Interviewer: What does the surface under the binder look like?

Designer: It is mostly helical, with alanines, isoleucines and a methionine making small greasy patches. Around them sit charged groups of both signs: several aspartates and glutamates, a few lysines, and one arginine from a strand. A binder here has to fill shallow hollows and match charges that change sign over short distances.

Interviewer: The target is a DUF3253 domain-containing protein from Methylovirgula sp. 4M-Z18, and the binder is a nanobody. Here are the starting sequences.
Target: MDDILIAMCADVGAEKTIDPIAAAKAAGEARGGDELAWRSLLTEVRQTAVGLARQGKLVIYRKGKPADPDDFRGVYRIGLPRSE
Starting nanobody: QVQLAESGGGLVQAGGSLRLSCAASGRTSNIIAMGWFRQAPGKERDFVAGILSRSGITYYADSVKGRFTITRDNYKNTLYLQMDSLKPEDTAVYYCKGLVLDWDPEESYDVWGQGTLVTVSS

Predicted starting complex, target first:
């Protein structure tokens, strides 16, 4: 899970983010699942994104701004750390 | 918009080889991943192989590892699936899929081709 989230965020670049559904689809595919397998992976995606954000490798974004990986709720996106 | 068109399907004997192509057109720079799925009659579309657009990291379903190779020519915006050591169980309609990242608001969605039939006879 970690590697694919990092690779996807790197692929879109630091000025863009990905949504958790896109990450779950890619992860489900990497595990050999069908086109609906992503539906069961959303909790794992969130947990993985939080872990990577705690390590400083990715950032949780809400409403276009970095969020505290230990204290956020609702709609979020995942991206690379940005300068400043 | 992104449009995908598959080609290269056909009838092949077991143990044979076939190469599928998927031409992408439109806003192809928005495609962040591509892949192949296949659907046998009465089944869901099953994942076959995928590739990330910039890094080129590939991943495969266990049933095709070592037999199928996914590649992408970013210059031609064309995805390929080289299928070797084909088995009757590989018989399906093969679909090309693109994961497209829209920008503003940033949202992702799937784009599918119309499919190409591969029949592997014993």
């Amino acid at each position: 899970m970690d590697d694919i989230l990092i690779a996807m965020c790197a692929d879109v670049g630091a000025e863009k983010t990905i949504d958790p559904i896109a990450a779950a689809k890619a992860a489900g595919e990497a595990r050999g699942g069908d086109e609906l397998a992503w539906r069961s992976l959303l909790t794992e995606v969130r947990q993985t994104a939080v872990g990577l954000a705690r390590q400083g490798k990715l950032v949780i974004y809400r409403k276009g701004k970095p969020a505290d990986p230990d204290d956020f709720r609702g709609v979020y996106r995942i991206g690379l750390p940005r300068s400043e | 918009q992104v449009q995908l068109a598959e080609s290269g399907g056909g009838l092949v004997q077991a143990g044979g080889s076939l190469r599928l192509s998927c031409a992408a057109s439109g806003r192809t720079s928005n495609i962040i991943a591509m892949g192949w799925f296949r659907q046998a009659p009465g089944k869901e579309r099953d994942f076959v192989a995928g590739i990330l657009s910039r890094s080129g990291i590939t991943y495969y379903a266990d049933s095709v590892k070592g037999r199928f190779t996914i590649t992408r020519d970013n210059y031609k915006n064309t995805l390929y699936l080289q299928m070797d050591s084909l088995k009757p169980e590989d018989t399906a309609v093969y679909y090309c899929k693109g994961l497209v990242l829209d920008w503003d608001p940033e949202e992702s969605y799937d784009v599918w081709g119309q499919g190409t039939l591969v029949t592997v006879s014993s």

Designer: I number both simply by counting along each chain. Every structure and every outcome we discuss is computed, not measured, so experiments could tell a different story.

Interviewer: The first candidate puts threonine in place of Ala33, in CDR1. What does the alanine do?

Designer: Ala33 has no lasting contact with the target. The mutation ranks far better, so Thr33 enters the template. Threonine makes no steady contact either; the gains are elsewhere. The binder's Tyr59 now hydrogen-bonds to target Glu29, the backbone of Arg45 bonds to Glu35, and Glu44 packs against Leu36. Perhaps the slightly larger, polar side chain helps the binder settle, but that is an inference from indirect changes.

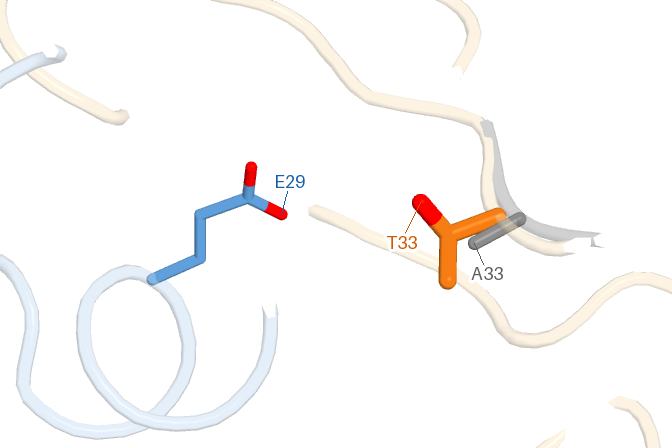
Threonine in place of Ala33 (old side chain gray, new one orange), with target Glu29 in blue. Here and below, any dashes link polar atoms that lie close in one sampled model; only those that persist from model to model count as bonds in the text.

Interviewer: Next come two mutations in CDR3: aspartate in place of Lys97 and methionine in place of Leu101.

Designer: Lys97 forms a salt bridge with target Glu29. Leu101 only grazes Val12, Thr17, Ile18 and Arg77. Together, the changes are predicted to destabilize the complex by a large margin, and the template stays put. The model finds no placement reliable enough to read new contacts from. Aspartate would set a negative charge near the negative Glu29, a likely problem, though the pair alone can't separate the two effects.

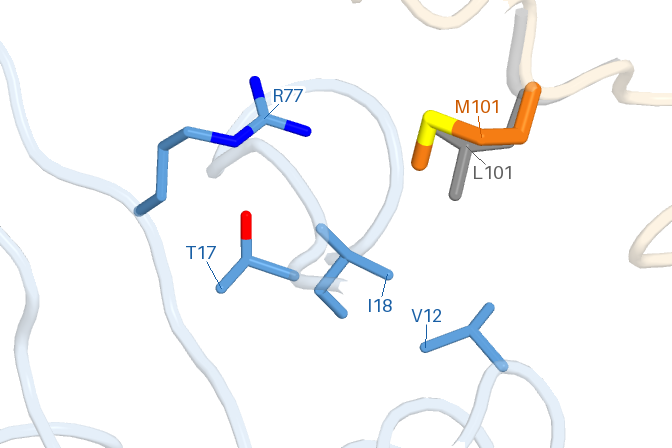
Methionine in place of Leu101, laid onto the earlier design's pose, near target Val12, Thr17, Ile18 and Arg77.

Interviewer: Then phenylalanine in place of Leu52, in CDR2. What is leucine touching?

Designer: It nestles against target Ala7 and Asp11. The phenylalanine candidate is a far poorer predicted binder, so Leu52 remains. Again the modelled interface is too uncertain to give contacts. My inference is size: the bulkier aromatic ring may not fit where leucine does.

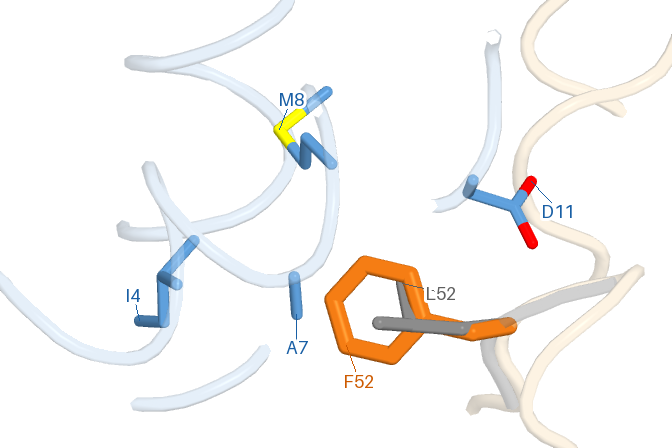
Phenylalanine in place of Leu52, with target Ile4, Ala7, Met8 and Asp11.

Interviewer: What about glycine at that same position, in place of Leu52, along with glutamate in place of Ser55?

Designer: Leu52 has the contacts I just described. Ser55, also in CDR2, hydrogen-bonds to target Asp11 through both its backbone and its side chain. This candidate underperforms badly in silico and is dropped. No dependable arrangement emerges from the model. Glycine removes the greasy side chain, while glutamate brings a negative charge towards Asp11. Either could hurt, and the candidate doesn't say which matters more.

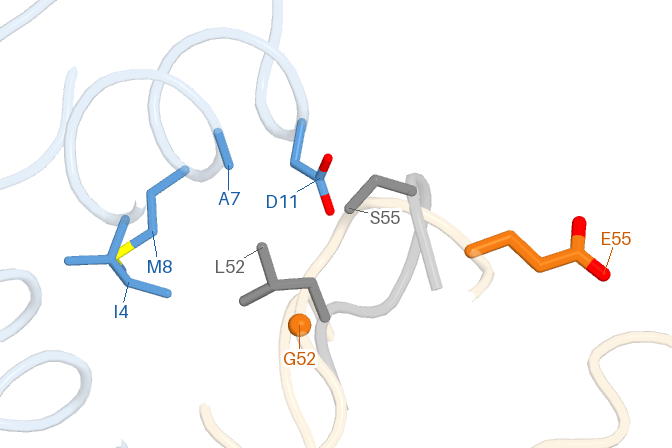
Glutamate in place of Ser55 and glycine in place of Leu52, laid onto the earlier design's pose, near target Ile4, Ala7, Met8 and Asp11.

Interviewer: Now proline in place of Ser53, in CDR2, with methionine again in place of Leu101.

Designer: Ser53 just brushes target Asp11, and Leu101 has the same light touches as before. The predicted effect is positive, and both mutations join the template. Pro53 still only skims Asp11, while Met101 now packs on Ile18. Methionine's long, flexible, greasy side chain suits an isoleucine, and proline may stiffen the loop, but the credit is shared. The result also shows that Met101 can sit in a good design, which shifts suspicion for the earlier failure towards Asp97.

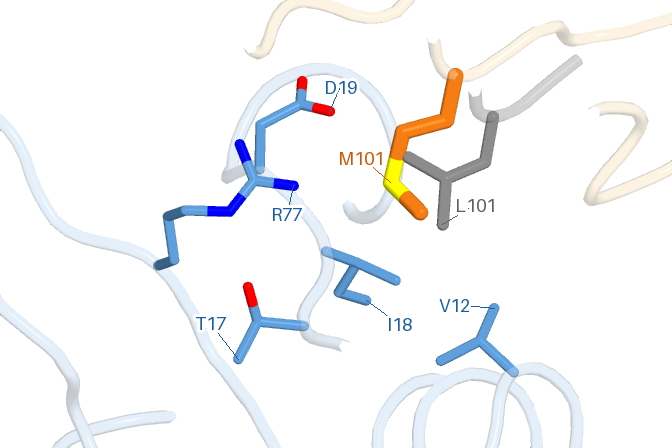
Methionine in place of Leu101, with target Val12, Thr17, Ile18, Asp19 and Arg77.

Interviewer: The next candidate returns serine in place of Pro53 and adds lysine in place of Arg54.

Designer: Pro53 has its slight touch on Asp11. Arg54 packs on Asp11 and bonds to it through its backbone, but its positive charge also lies close to target Lys16. The double mutant ranks worse, so the template is unchanged. Ser53 makes the same faint contact as proline, and Lys54 keeps the packing and the backbone bond to Asp11 without the crowding by Lys16. The contacts therefore don't explain the drop.

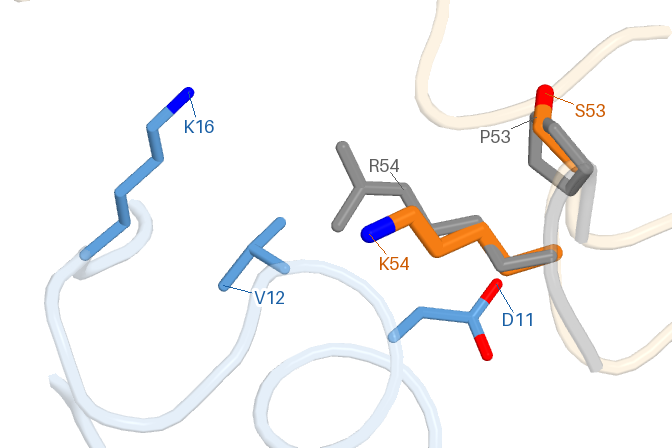
Lysine in place of Arg54 and serine in place of Pro53, with target Asp11, Val12 and Lys16.

Interviewer: Can we see lysine in place of Arg54 by itself?

Designer: Yes, and the starting contacts are the same: Asp11 as partner, Lys16 as an uneasy neighbour. On its own, the mutation is predicted to be neutral, and the template keeps Arg54. Lysine holds on to Asp11, and its side chain adds a hydrogen bond to that residue's backbone. Both side chains are positive, which may be why they are interchangeable beside an aspartate. By comparison, the previous loss points to serine at position 53.

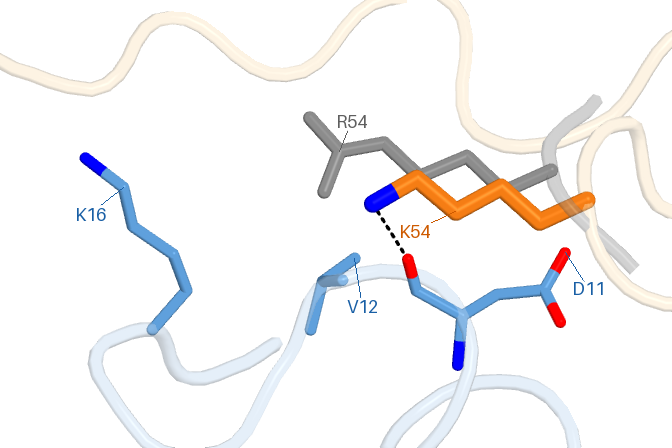
Lysine in place of Arg54, with target Asp11, Val12 and Lys16.

Interviewer: Arginine in place of Ser108, in CDR3, is a bigger step. What does the serine contribute?

Designer: Ser108 hydrogen-bonds to target Asp19 through both backbone and side chain. With arginine there, the candidate ranks far worse and is set aside. Arg108 does form a salt bridge with Asp19 and packs on Asp19, Ile21 and Ala22. But it also lies near the positive Lys25, and other contacts vanish: Tyr59's bond to Glu29, the Glu106 backbone bond to Arg77, and Asp110's packing on Lys25. A large positive group probably costs more here than its new salt bridge returns.

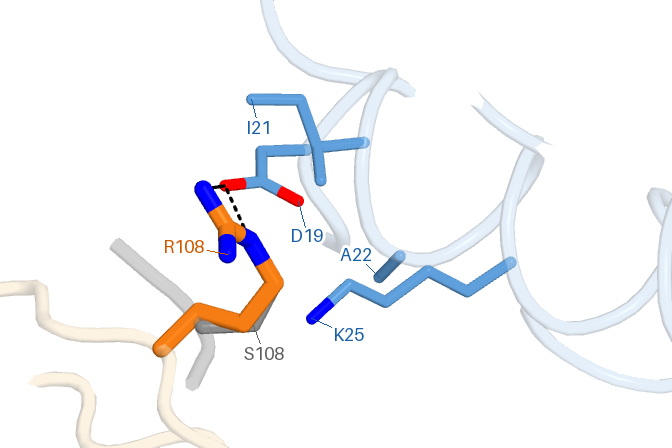
Arginine in place of Ser108, with target Asp19, Ile21, Ala22 and Lys25.

Interviewer: Next, tryptophan in place of Thr33 and arginine in place of Lys97.

Designer: Thr33 now lightly touches target Met8, and Lys97 holds its salt bridge with Glu29. The pair is predicted to destabilize the complex strongly, so neither mutation is kept. Trp33 packs on Ile4 and Ala26 and hydrogen-bonds to Glu29, and Arg97 preserves the salt bridge. Yet Tyr59 loses both its packing on Glu29 and its bond to it. The bulky tryptophan may be displacing that tyrosine, though arginine's share is not isolated.

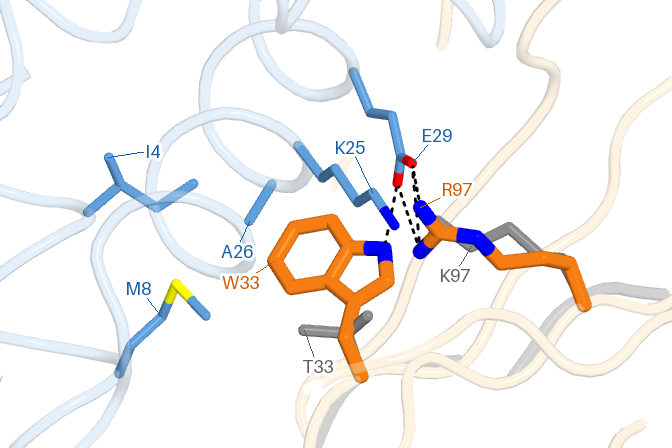
Tryptophan in place of Thr33 and arginine in place of Lys97, with target Ile4, Met8, Lys25, Ala26 and Glu29.

Interviewer: And glutamine in place of Tyr109, in CDR3?

Designer: Tyr109 makes no steady contact with the target. In silico, the candidate performs about the same as the template, which stays as it is. Glutamine doesn't gain a lasting contact either. The likely reason is simply that this side chain takes little part in the interface.

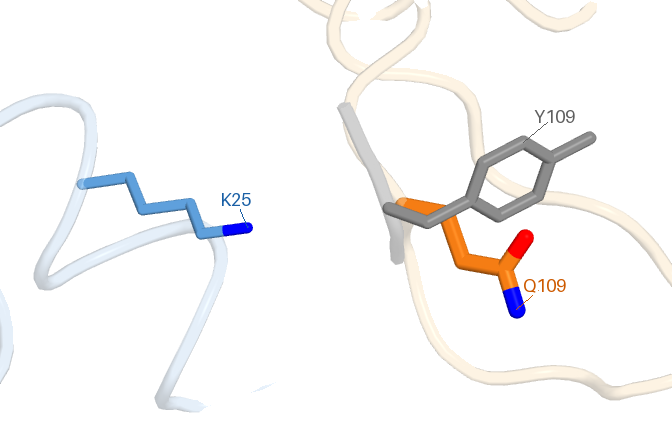
Glutamine in place of Tyr109, with target Lys25.

Interviewer: Alanine in place of Leu99 trims a CDR3 side chain. What is at stake?

Designer: Leu99 packs on target Ala22. Cutting it back makes a far poorer predicted binder, and leucine stays. Ala99 has no steady contact, and Tyr59 loses its hydrogen bond to Glu29 as well. Alanine is probably too short to cover the greasy spot at Ala22.

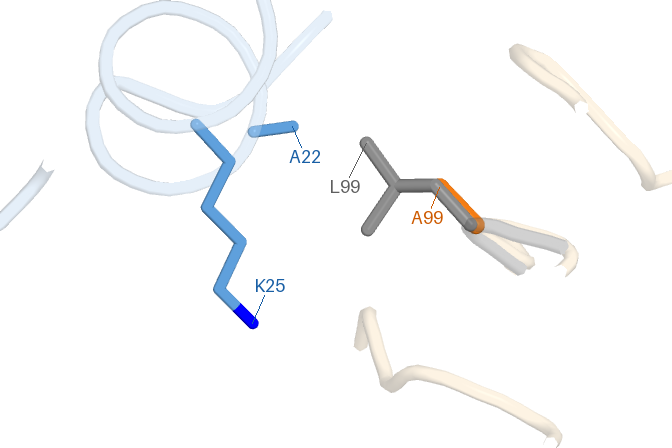
Alanine in place of Leu99, with target Ala22 and Lys25.

Interviewer: The next one places glycine in place of Pro53 and leucine in place of Met101.

Designer: Pro53 still just brushes Asp11, and Met101 packs on Ile18. The predicted effect is strongly negative, so the template holds. Leu101 also packs on Ile18, and Gly53 keeps the faint touch. The losses are nearby: Leu52 lets go of Ala7, the Ser55 side chain loses its bond to Asp11, and Tyr59 loses its bond to Glu29. Glycine's extra flexibility could loosen CDR2, but that remains a suspicion with two mutations together.

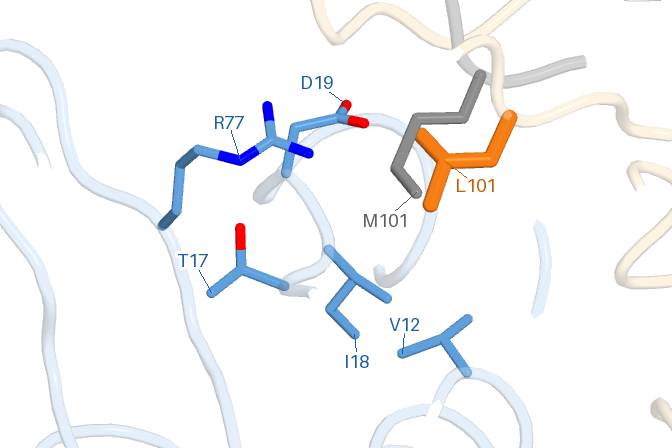
Leucine in place of Met101, with target Val12, Thr17, Ile18, Asp19 and Arg77.

Interviewer: What about asparagine in place of Pro53, with tyrosine in place of Lys97?

Designer: The proline's contact is the same light one, and Lys97 has its salt bridge to Glu29. This candidate ranks far below the template and goes no further. Asn53 touches Asp11 as lightly as proline does. Tyr97 replaces the salt bridge with a hydrogen bond to Glu29, and Asp110 loses its packing on Lys25. An uncharged tyrosine can't balance glutamate's charge as lysine does, which may explain part of the loss.

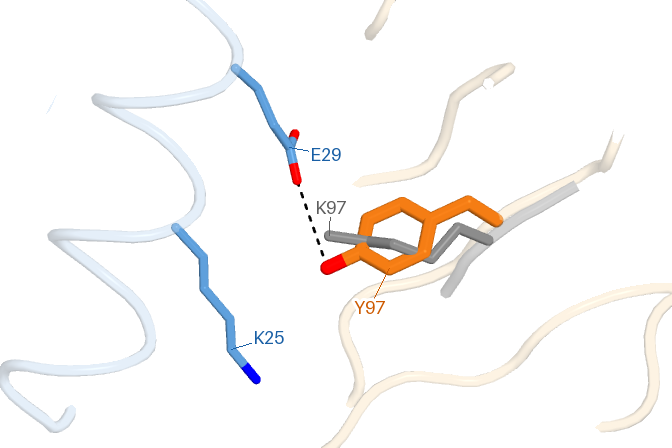
Tyrosine in place of Lys97, with target Lys25 and Glu29.

Interviewer: Lysine in place of Arg54 returns, now with alanine in place of Pro105, in CDR3.

Designer: Arg54 has its familiar Asp11 contacts and its awkward closeness to Lys16. Pro105 has no steady contact with the target. Together the mutations outperform the template in silico, and both are carried forward. Lys54 keeps its packing and backbone bond to Asp11, away from Lys16, while Ala105 still touches nothing steadily. Since Lys54 alone was neutral, Ala105 seems to matter, alone or in combination, but the contacts don't show how.

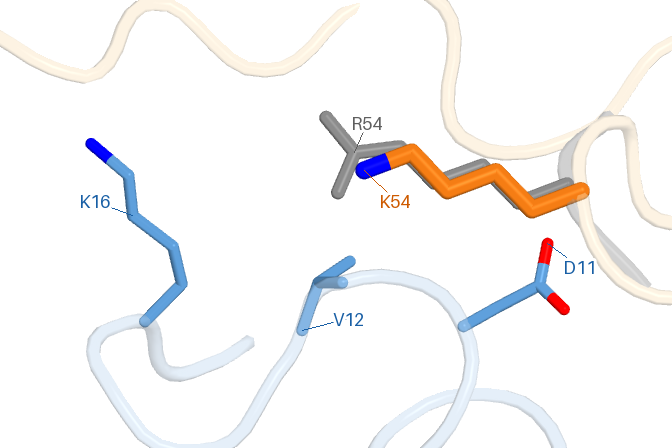
Lysine in place of Arg54, with target Asp11, Val12 and Lys16.

Interviewer: Phenylalanine in place of Leu52 comes back too, this time with tryptophan in place of Tyr59.

Designer: Leu52 packs on Ala7, Met8 and Asp11. Tyr59, in CDR2, packs on Ile4, Glu29 and Ala30 and hydrogen-bonds to Glu29. The candidate ranks far worse, and both original residues stay. Here the contacts are readable: Phe52 covers the leucine's partners plus Ile4, while Trp59 keeps Glu29 and Ala30 but loses Ile4 and the hydrogen bond. More contact at position 52 doesn't rescue the design, so crowding by two large rings is a fair guess.

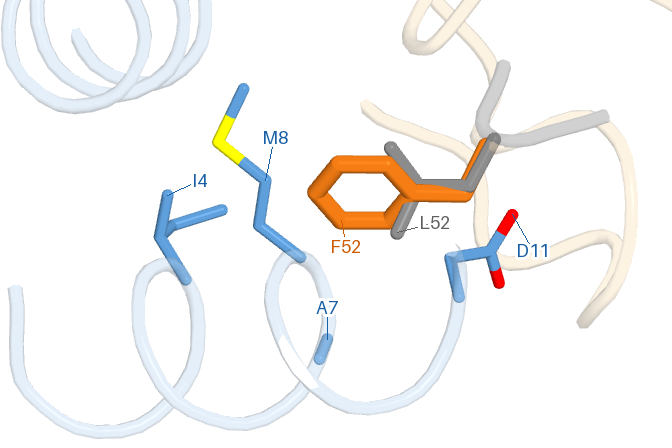
Phenylalanine in place of Leu52, with target Ile4, Ala7, Met8 and Asp11.

Interviewer: Now isoleucine in place of Tyr59, plus glutamate in place of Asp110.

Designer: Tyr59 has the contacts just listed, and Asp110, in CDR3, forms a salt bridge with Lys25 and packs on it. The pair is predicted to weaken the complex greatly, so the template is unchanged. Glu110 keeps both contacts with Lys25. Ile59 packs only on Ala30, and the binder's Glu44 loses its packing on Asp34 and Leu36. Isoleucine is greasy but can't hydrogen-bond to Glu29 through its side chain, so it is the likelier culprit, though not a proven one.

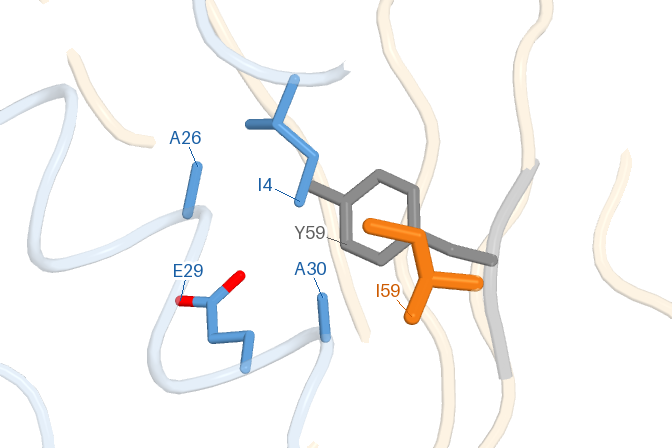
Isoleucine in place of Tyr59, with target Ile4, Ala26, Glu29 and Ala30.

Interviewer: And lysine in place of Tyr59, with methionine in place of Ser55?

Designer: The tyrosine's role is the same, and Ser55 still bonds to Asp11 through backbone and side chain. This is a much poorer predicted binder, and it is not adopted. The model offers no trustworthy contacts for either new residue. Lysine could suit Glu29's charge but lacks the aromatic ring, and methionine can't replace serine's polar side-chain bond. Their separate costs remain unknown.

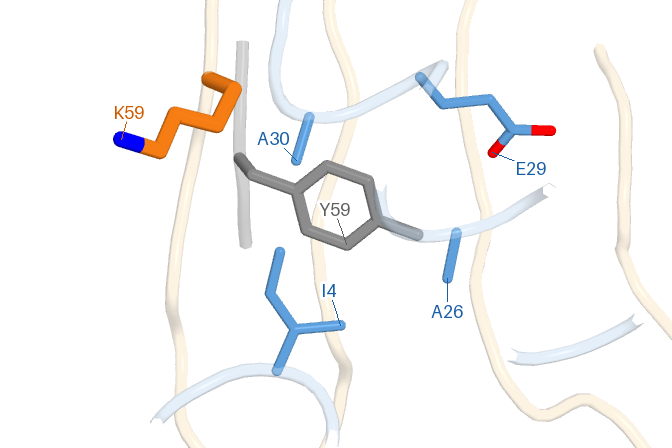
Lysine in place of Tyr59, with target Ile4, Ala26, Glu29 and Ala30.

Interviewer: So which design stands as the best overall?

Designer: The template with Thr33, Pro53, Lys54, Met101 and Ala105. It ranks far better than the starting nanobody, and its modelled interface is confident.
Best design: QVQLAESGGGLVQAGGSLRLSCAASGRTSNIITMGWFRQAPGKERDFVAGILPKSGITYYADSVKGRFTITRDNYKNTLYLQMDSLKPEDTAVYYCKGLVMDWDAEESYDVWGQGTLVTVSS

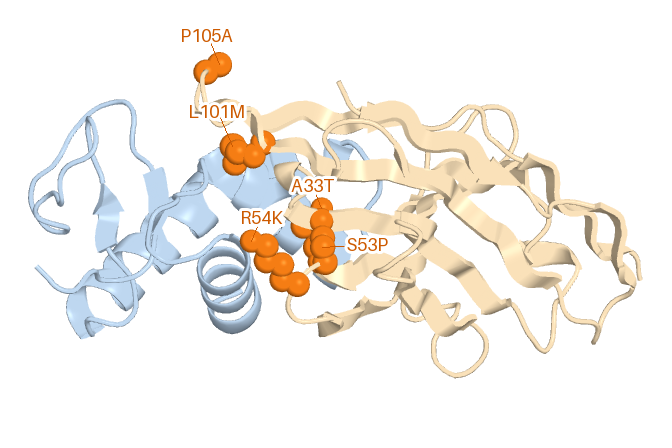
The whole complex, target pale blue and binder pale orange, with the side chains that differ from the start shown as orange spheres.

Interviewer: What does this target want from a binder?

Designer: The predictions favor a few well-fitted anchors. At position 52, keep a leucine against Ala7, Met8 and Asp11; phenylalanine fails both times, once alone. At 99, a leucine is needed to cover Ala22, since alanine is too little. At 59, tyrosine combines packing with a hydrogen bond to Glu29, and no replacement tried matches it, though each came with another mutation.

Charge needs equal care. Lysine at 97 answers Glu29; aspartate and tyrosine there both appear in poor candidates, and arginine is unresolved because it came with Trp33. Aspartate at 110 pairs with Lys25, and glutamate keeps those contacts but is untested alone. Serine at 108 suits Asp19, where a bulky arginine fails. Serine at 55 also looks worth keeping beside Asp11, with the doubt that both replacements were paired.

Some positions work more quietly. Threonine beats alanine at 33, and proline looks better than serine at 53. Position 54 accepts arginine or lysine, and 109 tolerates tyrosine or glutamine. Methionine at 101 sits well on Ile18, but its own benefit isn't isolated; nor is that of alanine at 105. Above all, avoid oversized side chains in snug spots, negative charge near Asp11 or Glu29, and the assumption that more contacts mean a better predicted binder.